# A nanobody against a Hirsutella hydrophobic surface binding protein

The surface this nanobody covers is largely nonpolar: two helical stretches and a loop rich in isoleucine, bordered by a few charged side chains. It belongs to a Hirsutella protein containing a hydrophobic surface binding protein A domain. All structures and binding effects described here come from computation, and none has been measured.

Target sequence: MQLKLLCFISLVASTLAADDYIVTSLNGISQSVRGVDKGLINWKGDYTGILRLIEQSRGVVTAVVAVVAPRTYNPPTDDILQMRQNASQSLAADVDVAINSGIAAKPKVDKLIIPIKPAILVVLKSSQAGFSALSKIYLADVPAEKKNASQAFFNKINDSLENCYKAYQS

Starting nanobody: QVQLQESGGGLVQAGGSLRLSCVASGRIGDDYIDVWFRQAPGKERKFVAAILDGKTYYAESVKGRFTISRDNAKNTVHLQMNSLKPEDTAVYYCHSFHLRNVRQYWGKGTQVTVSS

The predicted pose of the binder on its target:
Amino acid sequence: MQLKLLCFISLVASTLAADDYIVTSLNGISQSVRGVDKGLINWKGDYTGILRLIEQSRGVVTAVVAVVAPRTYNPPTDDILQMRQNASQSLAADVDVAINSGIAAKPKVDKLIIPIKPAILVVLKSSQAGFSALSKIYLADVPAEKKNASQAFFNKINDSLENCYKAYQS
Amino acid sequence: QVQLQESGGGLVQAGGSLRLSCVASGRIGDDYIDVWFRQAPGKERKFVAAILDGKTYYAESVKGRFTISRDNAKNTVHLQMNSLKPEDTAVYYCHSFHLRNVRQYWGKGTQVTVSS
């Protein structure tokens, strides 16, 4: 009884500490991106599997686009700014891992009878547009002297997506 | 919302023919891949045939026996199945995938049974 109560209290405390809307949104997107990566790694090269992965990836784009600027402005504390930066760094790393898996999967995509590459290219372009919009929401609360460091993580995300786009164009 | 409904399944003797139809409703625009899948009892769903922009694609096991076609005026995809074999016995699923909005749609399936 005591051990289960301690686990519940710890879970509630962790939720309160991750309360920031931007941090929560970035972490949720990161989790979804890691799900796509896991699916890419486990994919057998079959058509049903690539359809599932493409739709899952569109789901990531939907989650990115769903992030909106808060209507009530409360300047974030330095601790919140640091948590947001850590989350964006983790997201950029997760995107890079998933993109490398997506590029590595291209030979299996090329063996598919059905021409699915146009849908892959659409998802990659939509992802670039979605993360560009998300970066504007993120940067709105970043002090001017810190914007370059924060922008670098979103530039990395865009570069990863562009590299994958170019790989699938050939 | 795109909805797909299959018809034309049934029981047929080996060597016989069936024609499956899939009526789509709620489609907007072009760039749909239309696909037939089949699933035998206890097995995974397998690709049978597809059509995109008039170009057709077939699984090796059905090539020469099955023909996929699309009637754009009726928003209907057909699968003509000739020279049927007992191993063609399965539930046949109509599937449509939109390349631009990256959405997939499935029918409920129609049973095809080929007796020896």
């Amino acid at each position: 009884m005591q051990l289960k109560l301690l686990c519940f209290i710890s879970l509630v405390a962790s939720t309160l500490a991750a309360d920031d809307y931007i941090v929560t949104s970035l972490n949720g997107i990161s989790q979804s991106v890691r799900g796509v990566d896991k699916g890419l790694i486990n994919w057998k090269g079959d058509y049903t599997g690539i359809l599932r992965l493409i739709e899952q990836s569109r789901g990531v784009v939907t989650a990115v686009v769903a992030v909106v600027a808060p209507r009530t402005y409360n300047p974030p504390t330095d601790d919140i700014l640091q948590m947001r930066q850590n989350a964006s760094q983790s997201l950029a790393a997760d995107v890079d891992v998933a993109i490398n898996s997506g590029i590595a999967a291209k030979p299996k995509v090329d063996k598919l009878i059905i021409p699915i590459k146009p849908a892959i290219l659409v998802v990659l372009k939509s992802s670039q547009a979605g993360f560009s919009a998300l970066s504007k929401i993120y940067l709105a609360d970043v002090p001017a002297e810190k914007k370059n460091a924060s922008q670098a993580f979103f530039n990395k995300i865009n570069d990863s997506l562009e590299n994958c786009y170019k790989a699938y164009q050939s | 919302q795109v909805q797909l409904q299959e018809s034309g399944g049934g029981l047929v003797q080996a060597g016989g023919s069936l024609r499956l139809s899939c009526v789509a409703s709620g489609r907007i625009g072009d760039d749909y891949i239309d696909v037939w899948f089949r699933q035998a009892p206890g097995k995974e769903r397998k690709f049978v045939a597809a059509i995109l922009d008039g170009k057709t694609y077939y699984a090796e096991s059905v090539k020469g026996r099955f023909t996929i076609s699309r009637d754009n005026a009726k928003n209907t995809v057909h699968l003509q199945m000739n020279s049927l074999k007992p191993e063609d016995t399965a539930v046949y699923y109509c599937h449509s995938f939109h390349l631009r909005n990256v959405r997939q749609y499935w029918g409920k399936g129609t049973q095809v049974t080929v007796s020896s």

Residues are numbered sequentially along each chain, not by an antibody scheme. On the target, one helical stretch carries Y47, T48, L51, I54, E55 and R58, the loop runs from I113 to I116, and the second stretch carries P118, A119, V122 and V123. Each mutant of the binder is compared with the parent sequence, the best design up to that point.

## CDR3 and the target helices

After L52D, F97W and R103Y together, the predicted affinity is lower. Binder position 52 loses its faint contact with target P115. W97 trades packing on target L51 for a hydrogen bond to Y47, and Y103 replaces a like-charge pairing with target R58 by a hydrogen bond. Binder I33 and V35 also lose contact with target I114. Lost nonpolar packing may outweigh the new bonds, but no single mutation can be blamed.

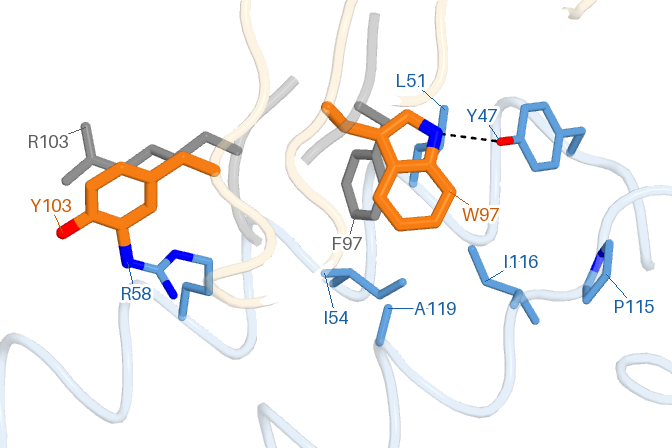
F97W and R103Y near target Y47, L51 and R58, with old side chains in gray, new ones in orange and target residues in blue. In every panel, a dashed line is a polar contact in that particular model; a bond that most other predictions lack is treated as absent in the text.

The next mutant carries F97W alone, and the computed outcome is essentially no change. Tryptophan covers the same target residues as phenylalanine: L51, I116 and A119. The site seems to accept a larger ring without rewarding it, and the parent sequence stays.

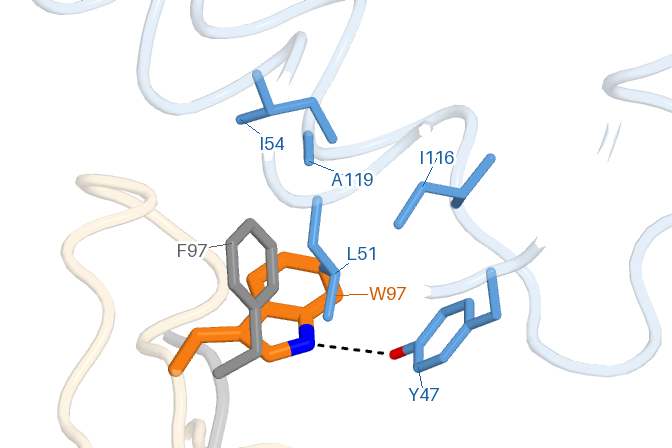
F97W beside target L51, I116 and A119.

Here H95E lowers predicted binding sharply. The histidine, at the base of CDR3, rests on target L51, whereas the mutant cannot be placed on the target with confidence. Its contacts are therefore unknown, but burying a carboxylate against leucine would plausibly cost water of hydration with little in return.

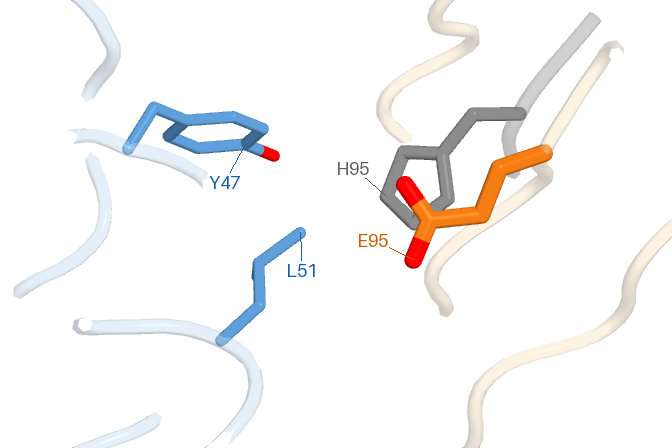
H95E beside target Y47 and L51.

V102A, also in CDR3, improves modelled binding. Valine touches target I54, R58, V122 and V123 and forms a backbone hydrogen bond to R58, while alanine packs only on R58 and A119. However, binder F97 now reaches target I54, and binder Q104 exchanges its hydrogen bond to target E55 for one to the backbone of L51. The smaller side chain may let CDR3 settle more comfortably. V102A joins the parent sequence.

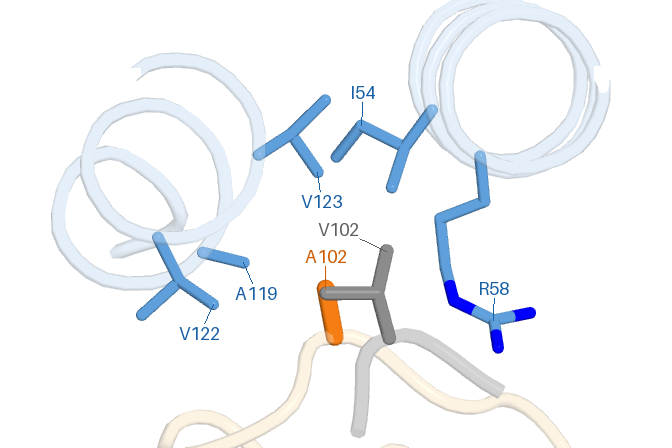
V102A among target I54, R58, A119, V122 and V123.

## The aromatic contacts

After Y57D, F97N and R100Y, the expected affinity falls. In CDR2, D57 gives up target I114 and P115, keeping I113 and gaining a hydrogen bond to Y47. N97 retains only L51 of the target patch that phenylalanine covered, while Y100 picks up target P118. Replacing two rings with short polar groups probably leaves hydrophobic surface uncovered, although their shares cannot be separated here.

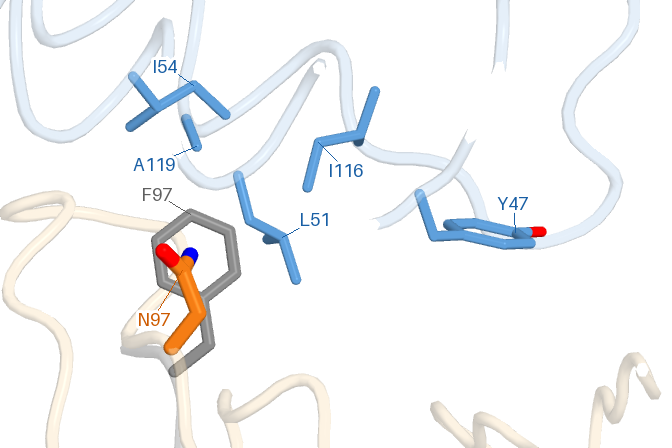
F97N with target L51, I54, I116 and A119.

With Y57M alone, the predicted outcome is a decline. Methionine still packs on target I113 and I114 but misses P115. Aromatic rings stack well against proline, and the result suggests that a flexible nonpolar chain is an incomplete substitute for tyrosine.

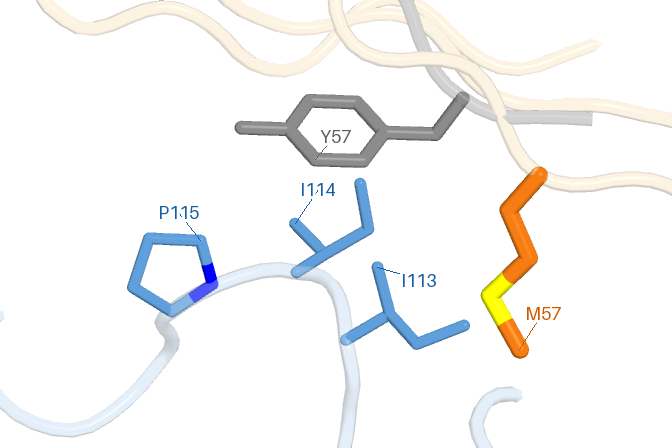
Y57M against target I113, I114 and P115.

## CDR3 around target R58 and V122

Here N101T raises computed binding. Both asparagine and threonine merely graze target R58 and V122, so the contacts do not explain the gain. N101T is carried forward.

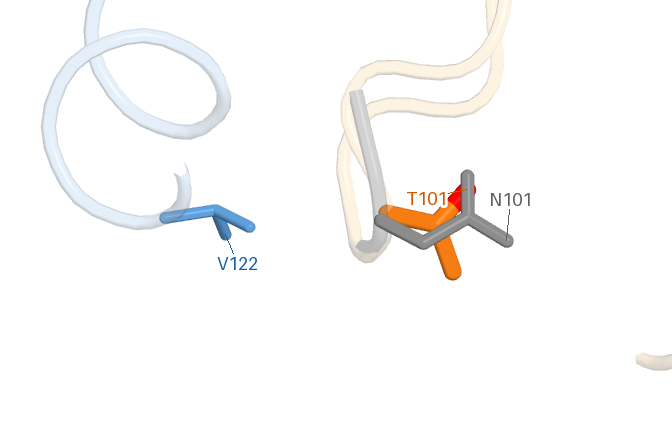
N101T near target V122.

A102K, one position along, greatly impairs predicted binding. Alanine fits against target R58 and A119, but the lysine mutant has no reliable modelled arrangement. A long, positive side chain would probably be both crowded and repelled by R58, which agrees with the preference for alanine over valine.

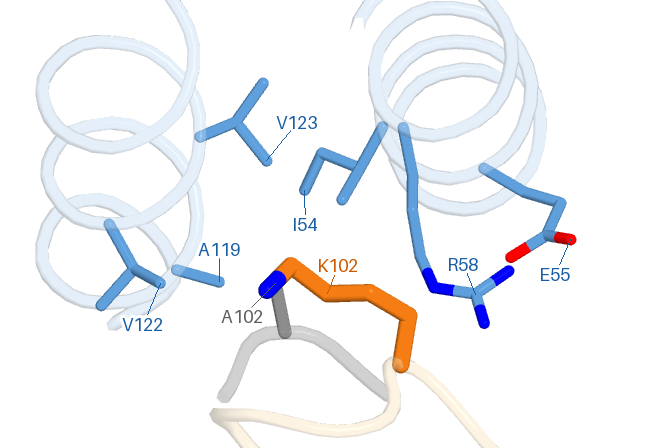
A102K with target I54, E55, R58, A119 and V122.

After T101D, the modelled affinity is about the same. Aspartate, like threonine, only brushes target R58 and V122, and it forms no salt bridge with the arginine. This peripheral position appears to tolerate a negative charge, but the parent sequence keeps threonine.

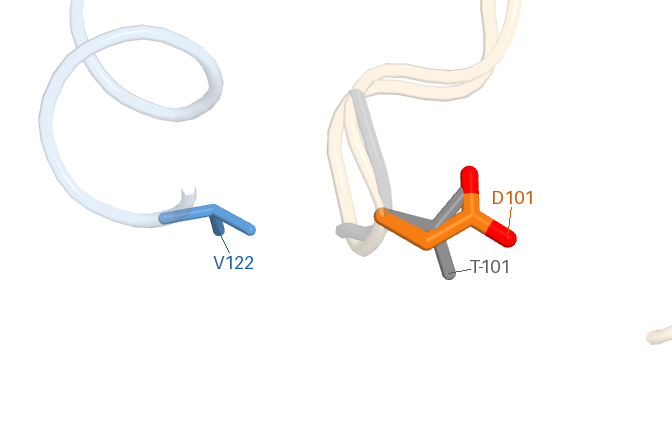
T101D near target V122.

Three mutations are then made in CDR3: F97W, R103F and Q104I. The predicted outcome is a steep decline. W97 keeps its packing and hydrogen-bonds to target Y47, and F103 lies against target R58. I104 touches target L51, I54 and E55 but cannot make glutamine's hydrogen bond to the L51 backbone. Elsewhere, framework F37 loses target Y47 and L51, and binder Y57 loses target I113. The added bulk may tilt the binder, gaining contacts in CDR3 at the expense of the framework and CDR2.

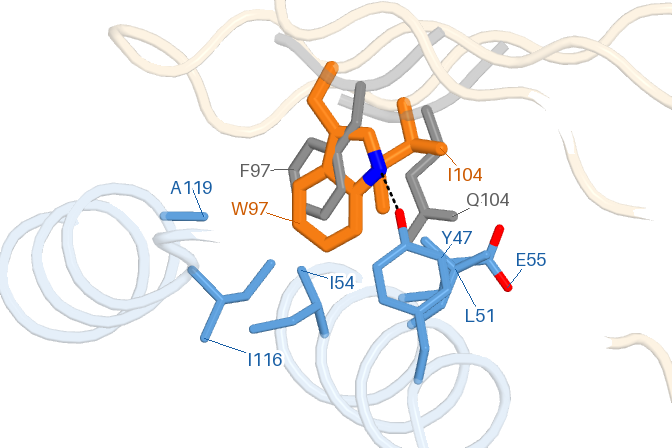
F97W and Q104I with target Y47, L51, I54, E55 and I116.

## CDR2 and the target loop

Here L52H strengthens predicted binding. Histidine, like leucine, makes only glancing contact with target P115, so the contacts offer no clear reason. The mutant becomes the parent sequence.

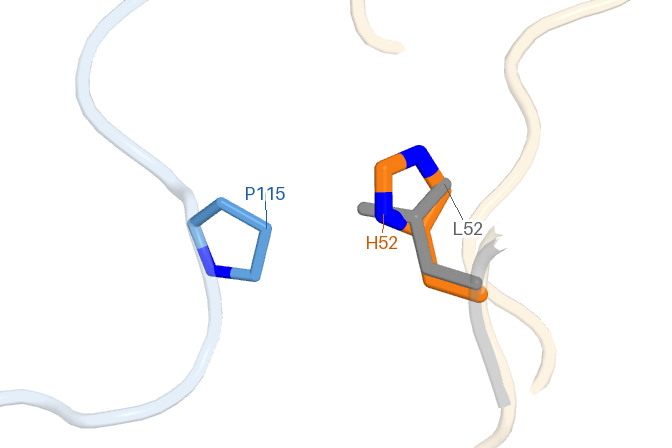
L52H beside target P115.

Y57D, now on its own, weakens modelled binding. Tyrosine covers target I113 and I114 in this parent, whereas aspartate reaches only I113. Binder H52 gains target I114, but framework F47 loses it, and binder F37 loses target Y47. As with methionine, the likely deficit is the broad aromatic face, and a charge is a poor partner for isoleucines.

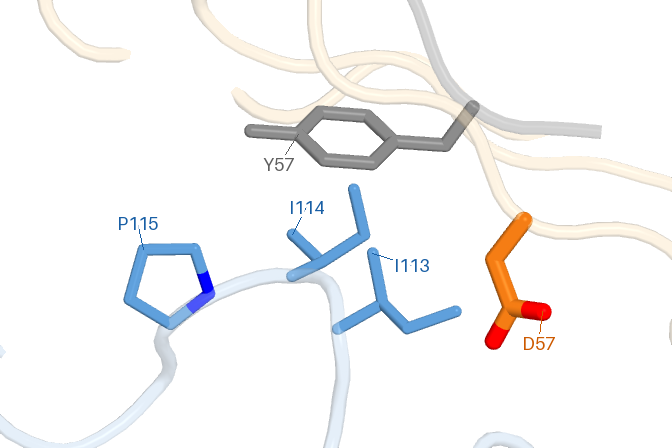
Y57D against target I113, I114 and P115.

## CDR1 and the far end of CDR3

After Q104G, the expected affinity is nearly unchanged. Glycine gives up both the packing on target L51 and the hydrogen bond to its backbone, and binder A102 loses target R58. These contacts seem to contribute little on balance, so the missing hydrogen bond is unlikely to account for the earlier decline of the Q104I triple mutant. Glutamine stays.

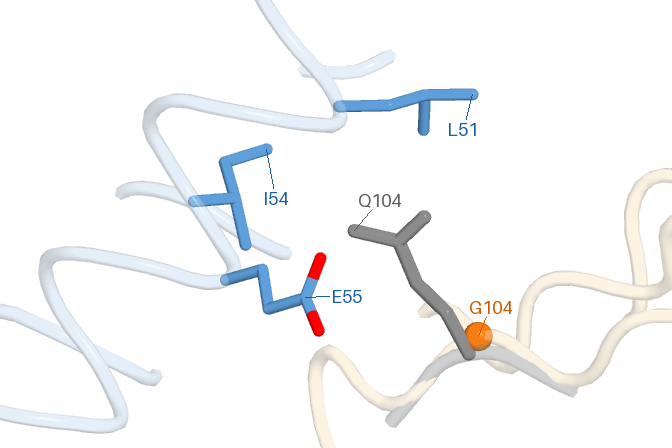
Q104G beside target L51, I54 and E55.

The next mutant combines I33V, G54R and R103L, and the computed outcome is an improvement. In CDR1, V33 relaxes isoleucine's packing on target I114 to a light touch, and binder position 54 makes no lasting contact before or after. L103 packs on target R58 and removes the pairing of two positive charges. Binder L99 gains packing on target P115 and a backbone-to-backbone hydrogen bond with A119, while binder Y57 regains P115. Relief of repulsion is a plausible contributor, but none of the mutations is isolated. All three are carried forward.

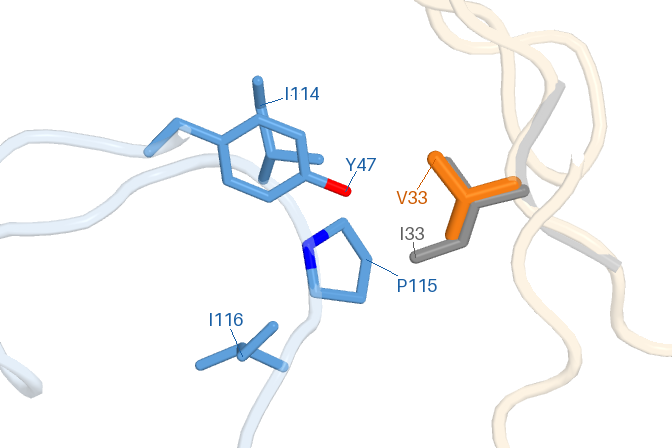
I33V with target Y47, I114 and P115.

Here V33Y lowers predicted binding. Tyrosine packs on target I114 and P115, which valine only skims, but binder H52 and L99 both lose P115, and binder V35 loses target Y47. The ring probably displaces neighbours that already fit well.

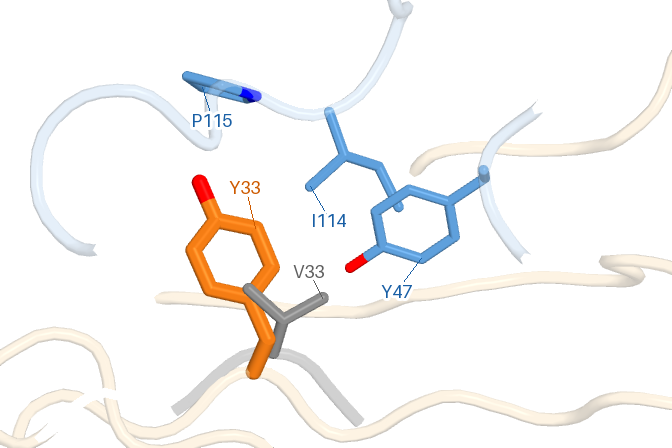
V33Y with target Y47, I114 and P115.

L103E impairs modelled binding, although it replaces packing on target R58 with a salt bridge. An exposed ion pair competes with water and often yields little. Leucine may gain more by covering the nonpolar stem of the arginine, and it is retained.

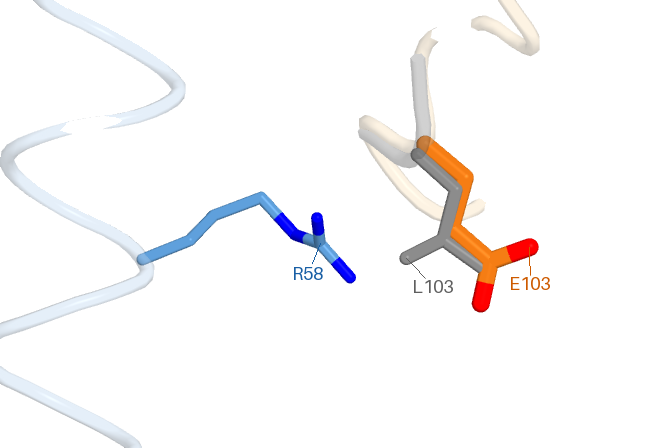
L103E beside target R58.

## What the target surface favors

The best design carries I33V, L52H, G54R, N101T, V102A and R103L. It is predicted to bind far better than the starting nanobody, and its interface is modelled with confidence.

Final nanobody: QVQLQESGGGLVQAGGSLRLSCVASGRIGDDYVDVWFRQAPGKERKFVAAIHDRKTYYAESVKGRFTISRDNAKNTVHLQMNSLKPEDTAVYYCHSFHLRTALQYWGKGTQVTVSS

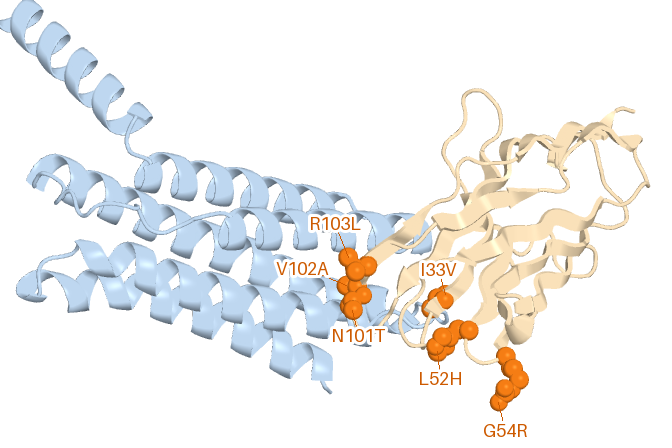
The whole final complex, with the target in pale blue, the binder in pale orange and side chains that differ from the start as orange spheres.

The predictions favor a close nonpolar fit built around aromatic rings. Binder position 97 suits a ring over target L51, I54, I116 and A119, and phenylalanine is sufficient. Position 57 prefers tyrosine along target I113 to P115, and H95 is best left against target L51. Framework F37 and F47 cover target Y47 and nearby nonpolar residues, although neither was mutated.

Beside target R58, the predictions favor a small residue at binder position 102 and leucine over glutamate at 103. They also favor histidine at 52 and threonine or aspartate at 101, for unclear reasons, while 104 can do without a side chain. The choices to avoid are glutamate at 95, lysine at 102, aspartate or methionine at 57, and a bulky ring at 33. On this surface, a new hydrogen bond or salt bridge is not expected to make up for lost packing.